# Editing a minibinder against HRI1

The target is protein HRI1 from *Zygosaccharomyces rouxii*.

Target sequence: MPQLLKRLAFQVGSVPNERTTTFTSISNDGHHISLRPLVNLNSTSEEEFPFEWVFAGLNTGVRVVPISEGVVEQDFNFWLDTNCYLNLPNTHRGEVKTIWTQWDSGSVAENGEVFPNGPDNPGVPFFELWHPLDPNRVEQVLLNDPLTTAEATKARSIVFKVREGQGYDGLVIVTGRWAQGFLSKQGDATVDGLNFLRTIELEDGSREALVLYGSDAEKFPQEYLGYESGAHVEVHGLKWDVIESN

Starting binder sequence: MSRREEEREVLRELLDFIIESAEENPNPDRTPEQLEETKEDLEHLMKDYGFPDEALEKFRRAISS

Folding the sequences together gives this model.
């Protein structure tokens, strides 16, 4: 089932620290984008890069290890990761192991460690609470039960991936009315090479951008319907392959 | 303790930390809109887990002030 997860809470060391409107898109095949835009900008550096963190990956970049009923360990190896791309210090904490616990409410609790003082110092536990949104609504509507409802099965799940050999890496995931995108220019390694997208299809069929960041953001596909897996599009000179369409 | 009771206790602890944080440090990093979204989202879960109205009111007061 495709999912649109909203982060409802974020704690580091029992200190609440949610500063973002974070959505994670997960396609039916397991491809994913987590876009974490800051709500208030507190510095020039945040004005230049107004995100806590953005990452994206294919389904092959996540290893899931069942622990017990409704509880899994997840090991991540993100394909596209702003911490790596920008060479940020203290962001690569070695193997990242997280524990994910499914709640009866439909929420998913994530527990792990962050290393704000680097990997050679003690980690600090973190807690994140996620909840699925109805991907077919313009409003942010929390689903009342686990993502097995008939309405969740009706959501579009479409994935565009930048074709190799063009000097860019990119992924767009469409989940119902919502789309999120990550596009980076290979070899740039600065904020100028990064581009992000969050859009919503309104009731009248038009599409509104809630996040549109970067000088190459015009290269994102923004027309998604009518494509089958194996199709392709070109947007402002950049070729995208449709790798999933449901 | 049942799984649902354990989840409720985790949610209660989270709410206690949020209330304590709001009382100690009014954080300028959060907008009134974000505070309202947080209130609505967490109230949805509080109602699902059967928290009493007085707990909801206490939370509303702390996060809105």

All structures and outcomes here are computed predictions, untested by experiment.

## Variant 1

Changing the binder's Phe17 to Arg, Asp29 to Asn and Ser65 to Asn leaves predicted affinity about level with the parent, the best design so far. Arg17, in helix 1, still meets target Ser14 and Pro16 but leaves Gln11. In the loop, Asn29 keeps a hydrogen bond to target Asn42 but loses the salt bridge to Arg19 and the backbone bond to Asn40. Position 65 makes no lasting contact. The starting design remains the parent.

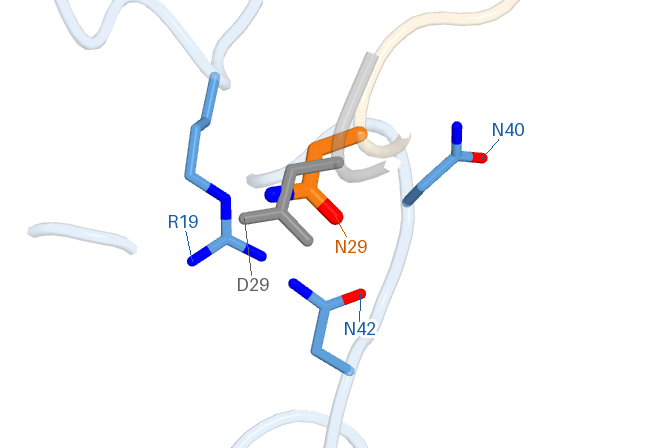
Asp29 to Asn, with the old side chain gray, the new one orange, and target Arg19, Asn40 and Asn42 blue. Dashes in these pictures mark polar contacts in a single prediction; the text goes by what most predictions agree on, which may be fewer bonds.

## Variant 2

Val10 to Trp, Gln34 to Trp and Asp48 to Asn together tie with the parent. Trp10 extends beyond target Trp103 and Phe127 to Ala9, Gln11 and Leu129, while Trp34 trades target Val39 for Glu18 and Arg19. The binder shifts, however, and its Leu14 loses target Ala9 and Gln11, so the added bulk may mostly redistribute contact. The edits are dropped.

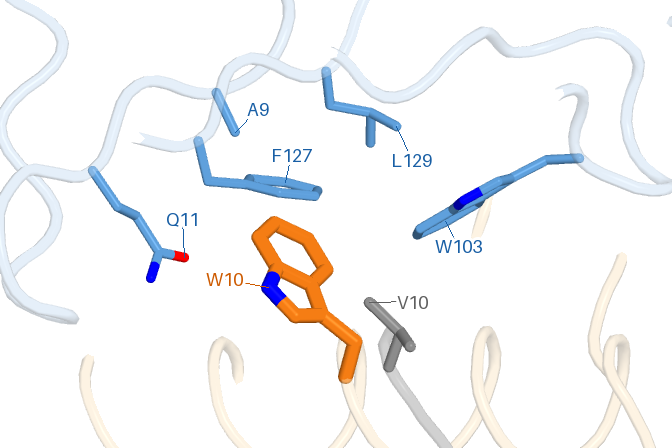
Val10 to Trp, with target Ala9, Gln11, Trp103, Phe127 and Leu129.

## Variant 3

With Arg4 to Lys, Ile18 to Leu and Asp48 to Tyr, predicted affinity hardly moves. Lys4 forms a salt bridge with target Asp104, and Leu18 preserves the contact with target Pro16. Tyr48 hydrogen bonds to target Asp104 and lies against Ser105 and Asp145. The contacts do not explain why these additions bring no gain, and the parent stays.

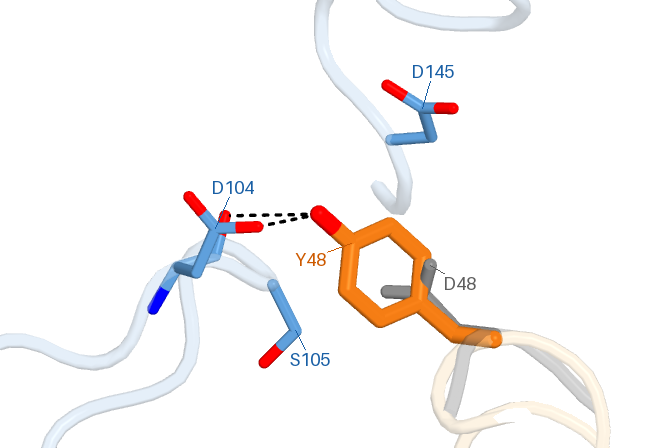
Asp48 to Tyr, with target Asp104, Ser105 and Asp145.

## Variant 4

Arg3 to Lys, Pro28 to His and Tyr49 to Phe give a variant predicted to bind more weakly. Phe49, in helix 2, still rests against target Trp103 and Ser105 but lacks the hydroxyl needed to hydrogen bond with Ser105. That loss plausibly outweighs the new salt bridge from Lys3 to target Asp104 and the backbone bond from His28 to target Asn40. None of the edits is kept.

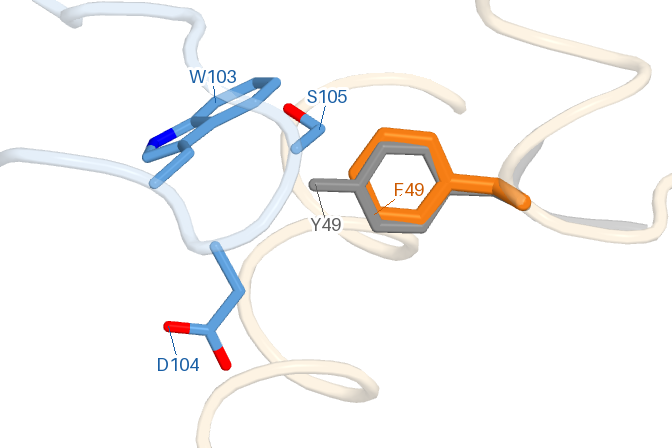
Tyr49 to Phe, with target Trp103, Asp104 and Ser105.

## Variant 5

Predicted affinity after Phe17 to His, Asp48 to His and Tyr49 to Ile is lower. His17 gains a hydrogen bond to target Gln11, and His48 one to the backbone of target Ser105. Ile49 cannot reproduce the tyrosine's bonds to that serine, and binder Leu11 loses target Trp103. This second setback without Tyr49 suggests that its hydroxyl matters, although neither variant isolates it. The parent stands.

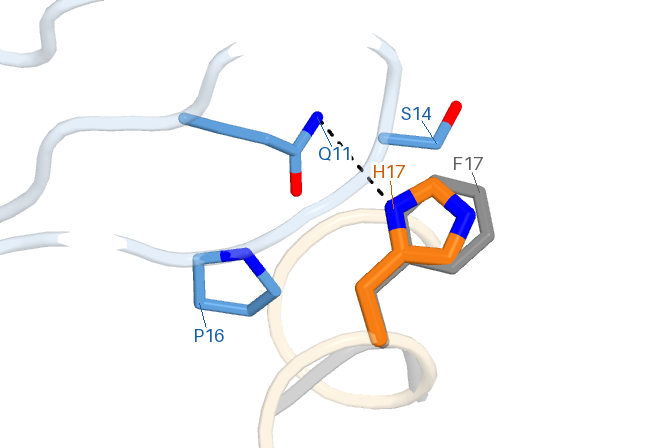
Phe17 to His, with target Gln11, Ser14 and Pro16.

## Variant 6

The combination of Asp29 to Asn, Gln34 to Lys and His44 to Phe is superior by the score. In helix 2, Lys34 adds a hydrogen bond to the backbone of target Thr20. Phe44 gives up a hydrogen bond to target Asn144 but now touches His131 as well as Leu142 and Asn144, a patch that may suit a nonpolar ring. Asn29 again forfeits the salt bridge to target Arg19. All three edits pass into the new parent.

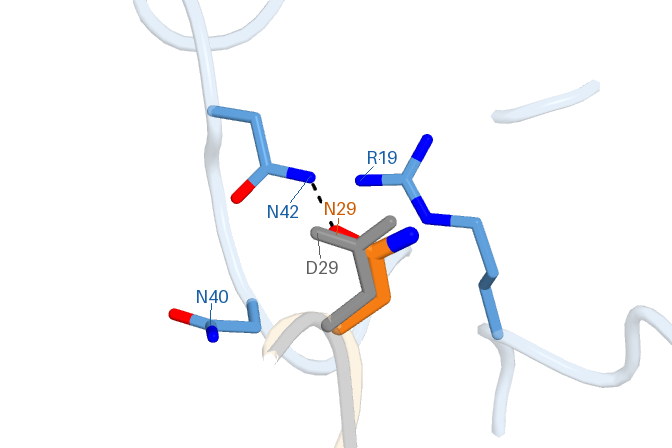
Asp29 to Asn, with target Arg19, Asn40 and Asn42.

## Variant 7

Phe17 to Arg, Arg30 to Leu and Leu42 to Phe are together expected to help. Leu30 settles against target Arg19, replacing a positive side chain that contributed little contact. The larger Phe42 reaches target Leu8, which the leucine only grazed. Arg17 loses target Gln11, as in variant 1, so closer packing at positions 30 and 42 is the likelier explanation. This variant becomes the parent.

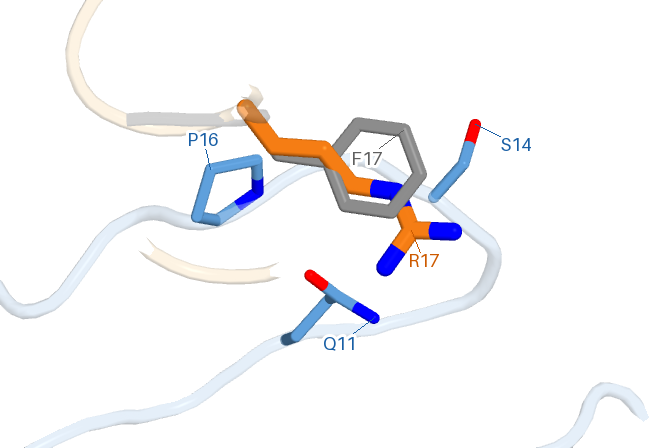
Phe17 to Arg, with target Gln11, Ser14 and Pro16.

## Variant 8

With Arg3 to Lys and Leu56 to Ile, predicted affinity is slightly higher. Lys3 exchanges a hydrogen bond to the backbone of target Glu69 for one to that of Gln102, and pairs its charge with target Asp104. Position 56, in helix 3, has no stable target contact, so the salt bridge is a plausible source of the small gain. Both edits are carried forward.

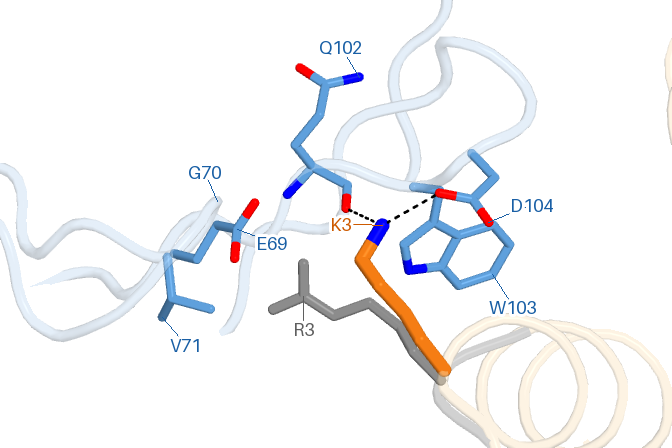
Arg3 to Lys, with target Glu69, Gln102 and Asp104 among the residues shown.

## Variant 9

Val10 to Leu, Glu37 to Tyr and Asp48 to Asn make the design slightly inferior by the score. Leu10 keeps target Trp103 but loses Phe127. Tyr37 reaches target Thr21 and hydrogen bonds to Gln140, at the cost of the glutamate's salt bridge with target Lys6. These losses may just outweigh the gains, which include contact between Asn48 and target Ser105. The parent is retained.

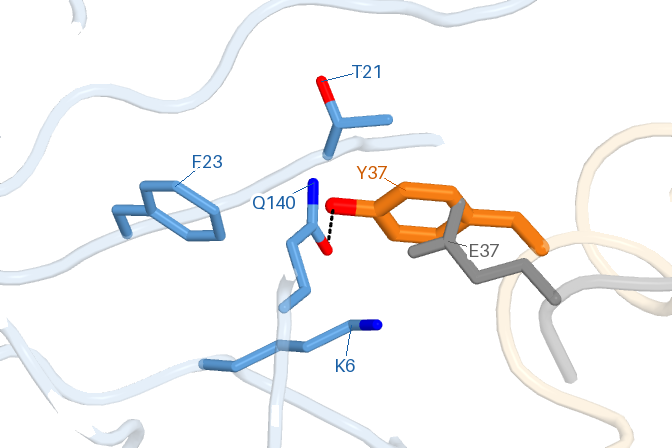
Glu37 to Tyr, with target Lys6, Thr21, Phe23 and Gln140.

## Variant 10

A variant carrying Glu7 to Asp, Arg17 to Glu and Lys34 to Gln is predicted to bind more weakly. The shorter Asp7 loses a hydrogen bond to the backbone of target Asp104 yet stays near its negative charge, and binder Lys3 loses its salt bridge there. Glu17 trades target Ser14 for Gln11, and Gln34 no longer bonds to target Thr20. Any of these changes could contribute, and the edits are discarded.

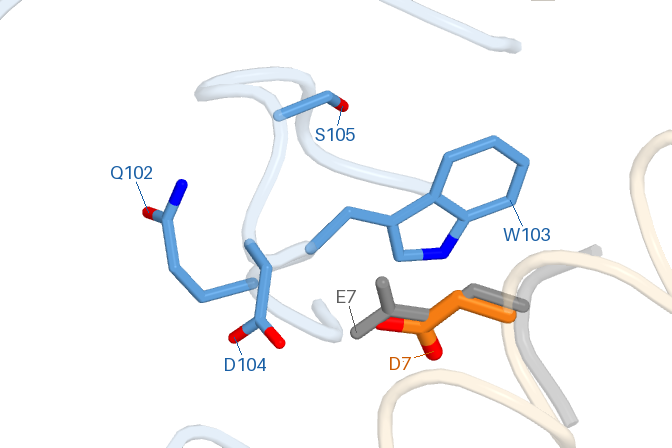
Glu7 to Asp, with target Gln102, Trp103, Asp104 and Ser105.

## Variant 11

Asp48 to Glu and Arg61 to Lys are expected to make little difference. The longer Glu48 reaches target Asn144 with a hydrogen bond, while position 61 remains outside the interface. Elsewhere, binder Phe42 loses target Leu8 and binder Pro28 its backbone bond to target Asn42, perhaps offsetting the gain. The parent is unchanged.

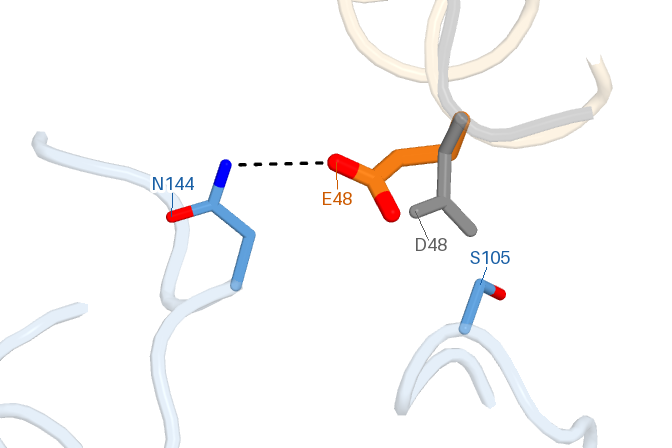
Asp48 to Glu, with target Ser105 and Asn144.

## Variant 12

Lys34 to Ile, Glu37 to Asn and Phe44 to Thr yield a design about equal by the score. The small Thr44 retains only target Leu142, and Asn37 replaces the salt bridge to target Lys6 with a backbone hydrogen bond. Ile34 lies against target Glu18, Arg19, Thr20 and Val39, which may compensate. Neither Phe44 nor Glu37 appears indispensable, but the parent stays.

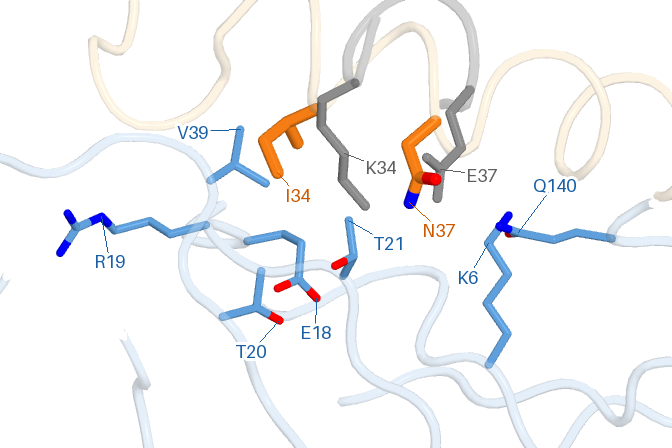
Lys34 to Ile and Glu37 to Asn, with target residues including Lys6, Glu18, Arg19, Thr20 and Val39.

## Variant 13

After Asn29 to Lys, Asp41 to Met and Asp48 to Leu, predicted affinity is essentially unchanged. Met41 cannot form the aspartate's salt bridge, but it lies along target Lys6, Leu8 and Leu142, so nonpolar contact may substitute for charge pairing. Lys29 exchanges target Arg19 and Asn42 for a backbone bond to Asn40, and Leu48 hardly reaches the target. These edits are set aside.

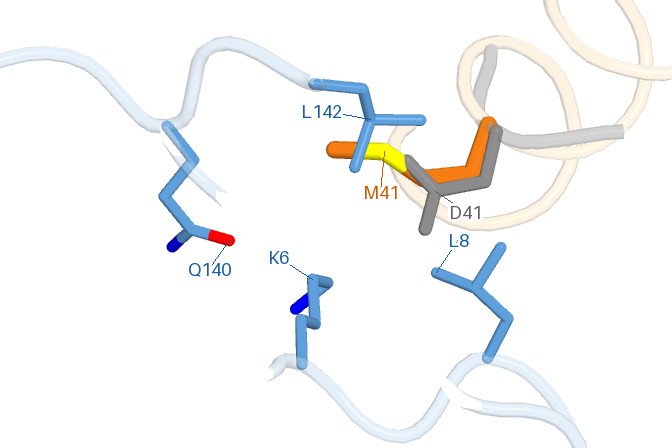
Asp41 to Met, with target Lys6, Leu8, Gln140 and Leu142.

## Variant 14

Glu7 to Asp, Glu37 to Ser and Asp48 to Glu are expected neither to help nor to hurt overall. Asp7 again loses the bond to target Asp104, and binder Lys3 its salt bridge, but this time Asp7 avoids the like charge, which may partly explain the milder result than in variant 10. Ser37 hydrogen bonds to target Lys6, and Glu48 to target Asn144. The parent remains.

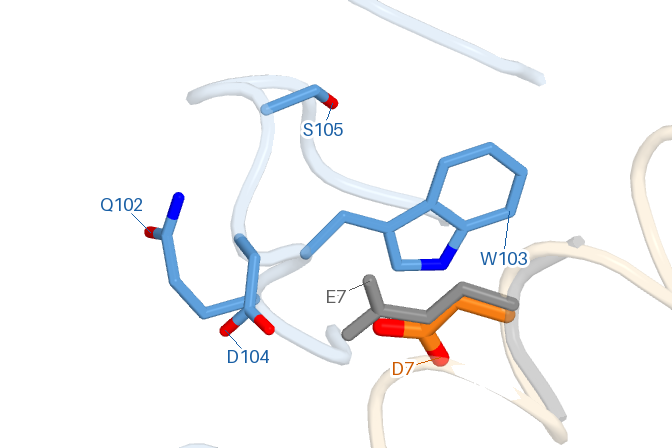
Glu7 to Asp, shown with target Gln102 through Ser105.

## Variant 15

Reverting Asn29 to Asp and Lys34 to Gln leaves predicted affinity about the same. Asp29 regains its salt bridge with target Arg19, while Gln34 touches target Thr21 and Val39 without bonding to Thr20. Binder Asn27 and Pro28 lose their hydrogen bonds to the target. The tie hints that Phe44 mattered in variant 6, although the surrounding sequence now differs and variant 12 manages without it. The reversions are not adopted.

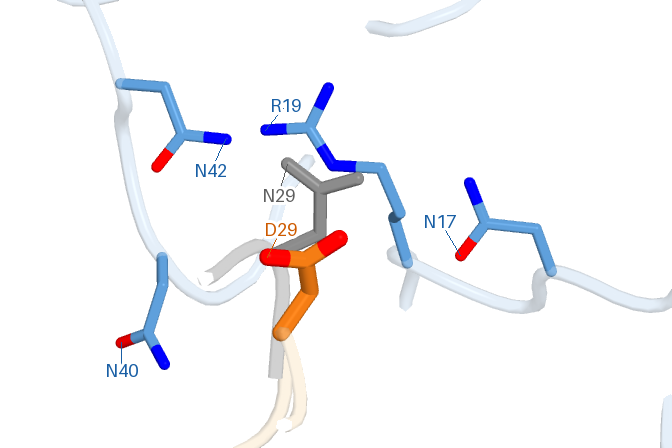
Asn29 to Asp, with target Asn17, Arg19, Asn40 and Asn42.

## Variant 16

With Glu7 to Asp, Asn27 to Ser and Leu45 to Gln, the design is predicted to bind far more weakly. Gln45 still touches target Leu8 and adds hydrogen bonds to Ser105, Ser107 and His131, but these may not repay the cost of stripping water from an amide where a leucine sat. Ser27 loses the bond to target Asn17, binder Leu30 leaves target Arg19, and the Lys3 salt bridge breaks. Since Asp7 is tolerated in variant 14, suspicion falls mainly on positions 45 and 27. The parent is kept.

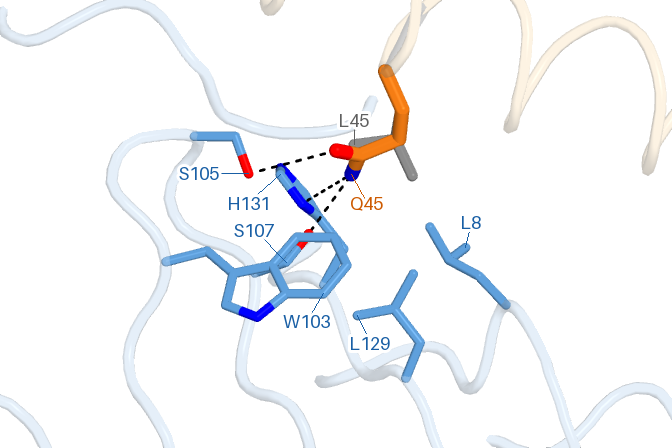
Leu45 to Gln, with target Leu8, Trp103, Ser105, Ser107, Leu129 and His131.

## Variant 17

Glu7 to Asn, Pro28 to Leu and Leu30 to His are expected to hurt slightly. Neutral Asn7 hydrogen bonds to target Trp103 and Asp104, but binder Lys3 turns from target Asp104 to Glu69. In the loop, Leu28 loses the proline's backbone bonds to target Asn40 and Asn42, and His30 trades target Arg19 for a backbone bond to Asn40. A looser loop may account for the decline. The edits are dropped.

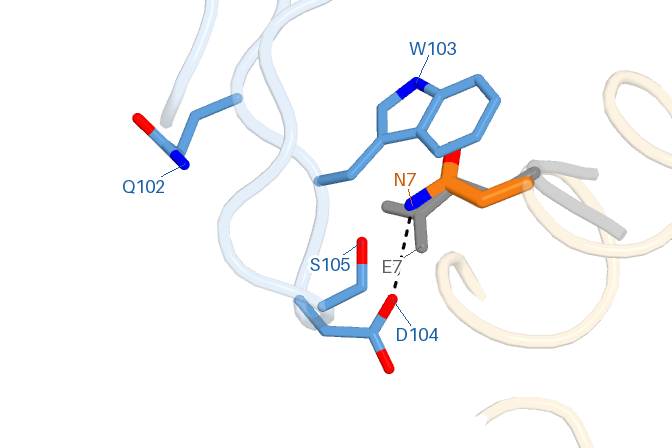
Glu7 to Asn, with target Gln102, Trp103, Asp104 and Ser105.

## Variant 18

Ser21 to Asp, Asn29 to Asp and Lys34 to Gln produce a variant comparable to the parent by the score. Asp21 makes fuller contact with target Pro16. As in variant 15, binder Asn27 and Pro28 lose hydrogen bonds while Asp29 bonds to target Asn40 and Leu30 reaches target Val39, suggesting that the loop has alternative arrangements of similar merit. The parent stands.

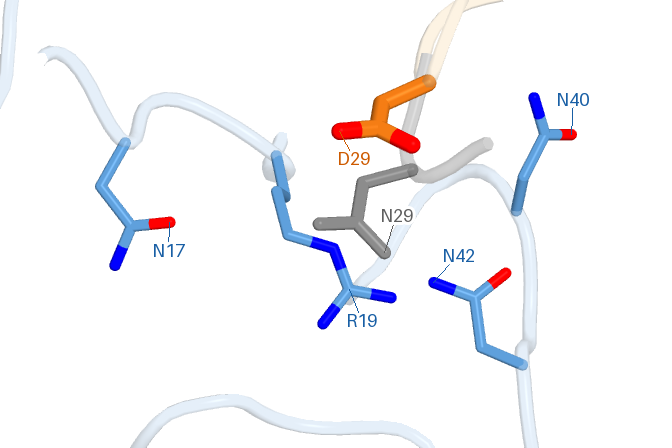
Asn29 to Asp, shown with target Asn17, Arg19, Asn40 and Asn42.

## The final design

The best design is variant 8, which is far superior to the start by the score. It carries Arg3 to Lys, Phe17 to Arg, Asp29 to Asn, Arg30 to Leu, Gln34 to Lys, Leu42 to Phe, His44 to Phe and Leu56 to Ile.

Final sequence: MSKREEEREVLRELLDRIIESAEENPNPNLTPEKLEETKEDFEFLMKDYGFPDEAIEKFRRAISS

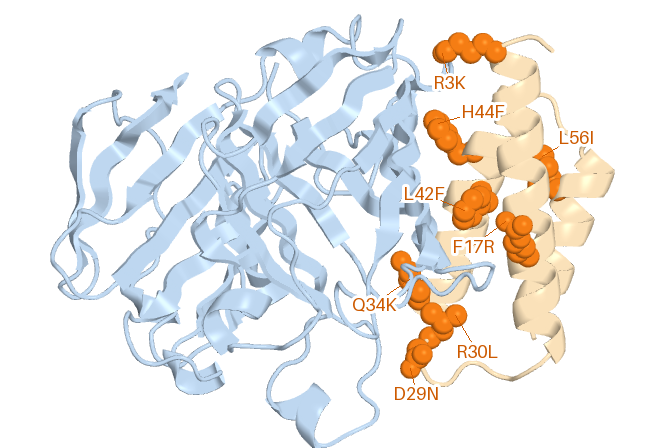
The final complex, with the target pale blue, the binder pale orange and the side chains that differ from the start as orange spheres.

## What this target wants from a binder

The predictions favor nonpolar side chains on two helices laid against the target's strands. In helix 1, Val10 and Leu11 cover target Trp103, and Leu14 meets target Ala9. In helix 2, Phe42 and Leu45 cover target Leu8, while Phe44 lies by target His131 and Leu142. Position 49 appears to need tyrosine, with a ring for target Trp103 and a hydroxyl for target Ser105.

Around this core, the favored design pairs Lys3 with target Asp104, whose backbone the long Glu7 reaches, and sets Glu37 and Asp41 against target Lys6, though either of those acids can be replaced in some combinations. The binder's loop offers Asn27 to target Asn17, the Pro28 backbone to target Asn40 and Asn42, and nonpolar Leu30 to target Arg19. Binder positions 29, 34 and 48 accept varied chemistry.

The predictions argue against replacing Tyr49, against a polar residue at 45 combined with a shorter one at 27, and more mildly against disturbing Pro28 and Leu30. Each warning is inferred from grouped edits. Extra hydrogen bonds or bulk often fail to raise predicted affinity, so a new contact should be weighed against whatever it displaces.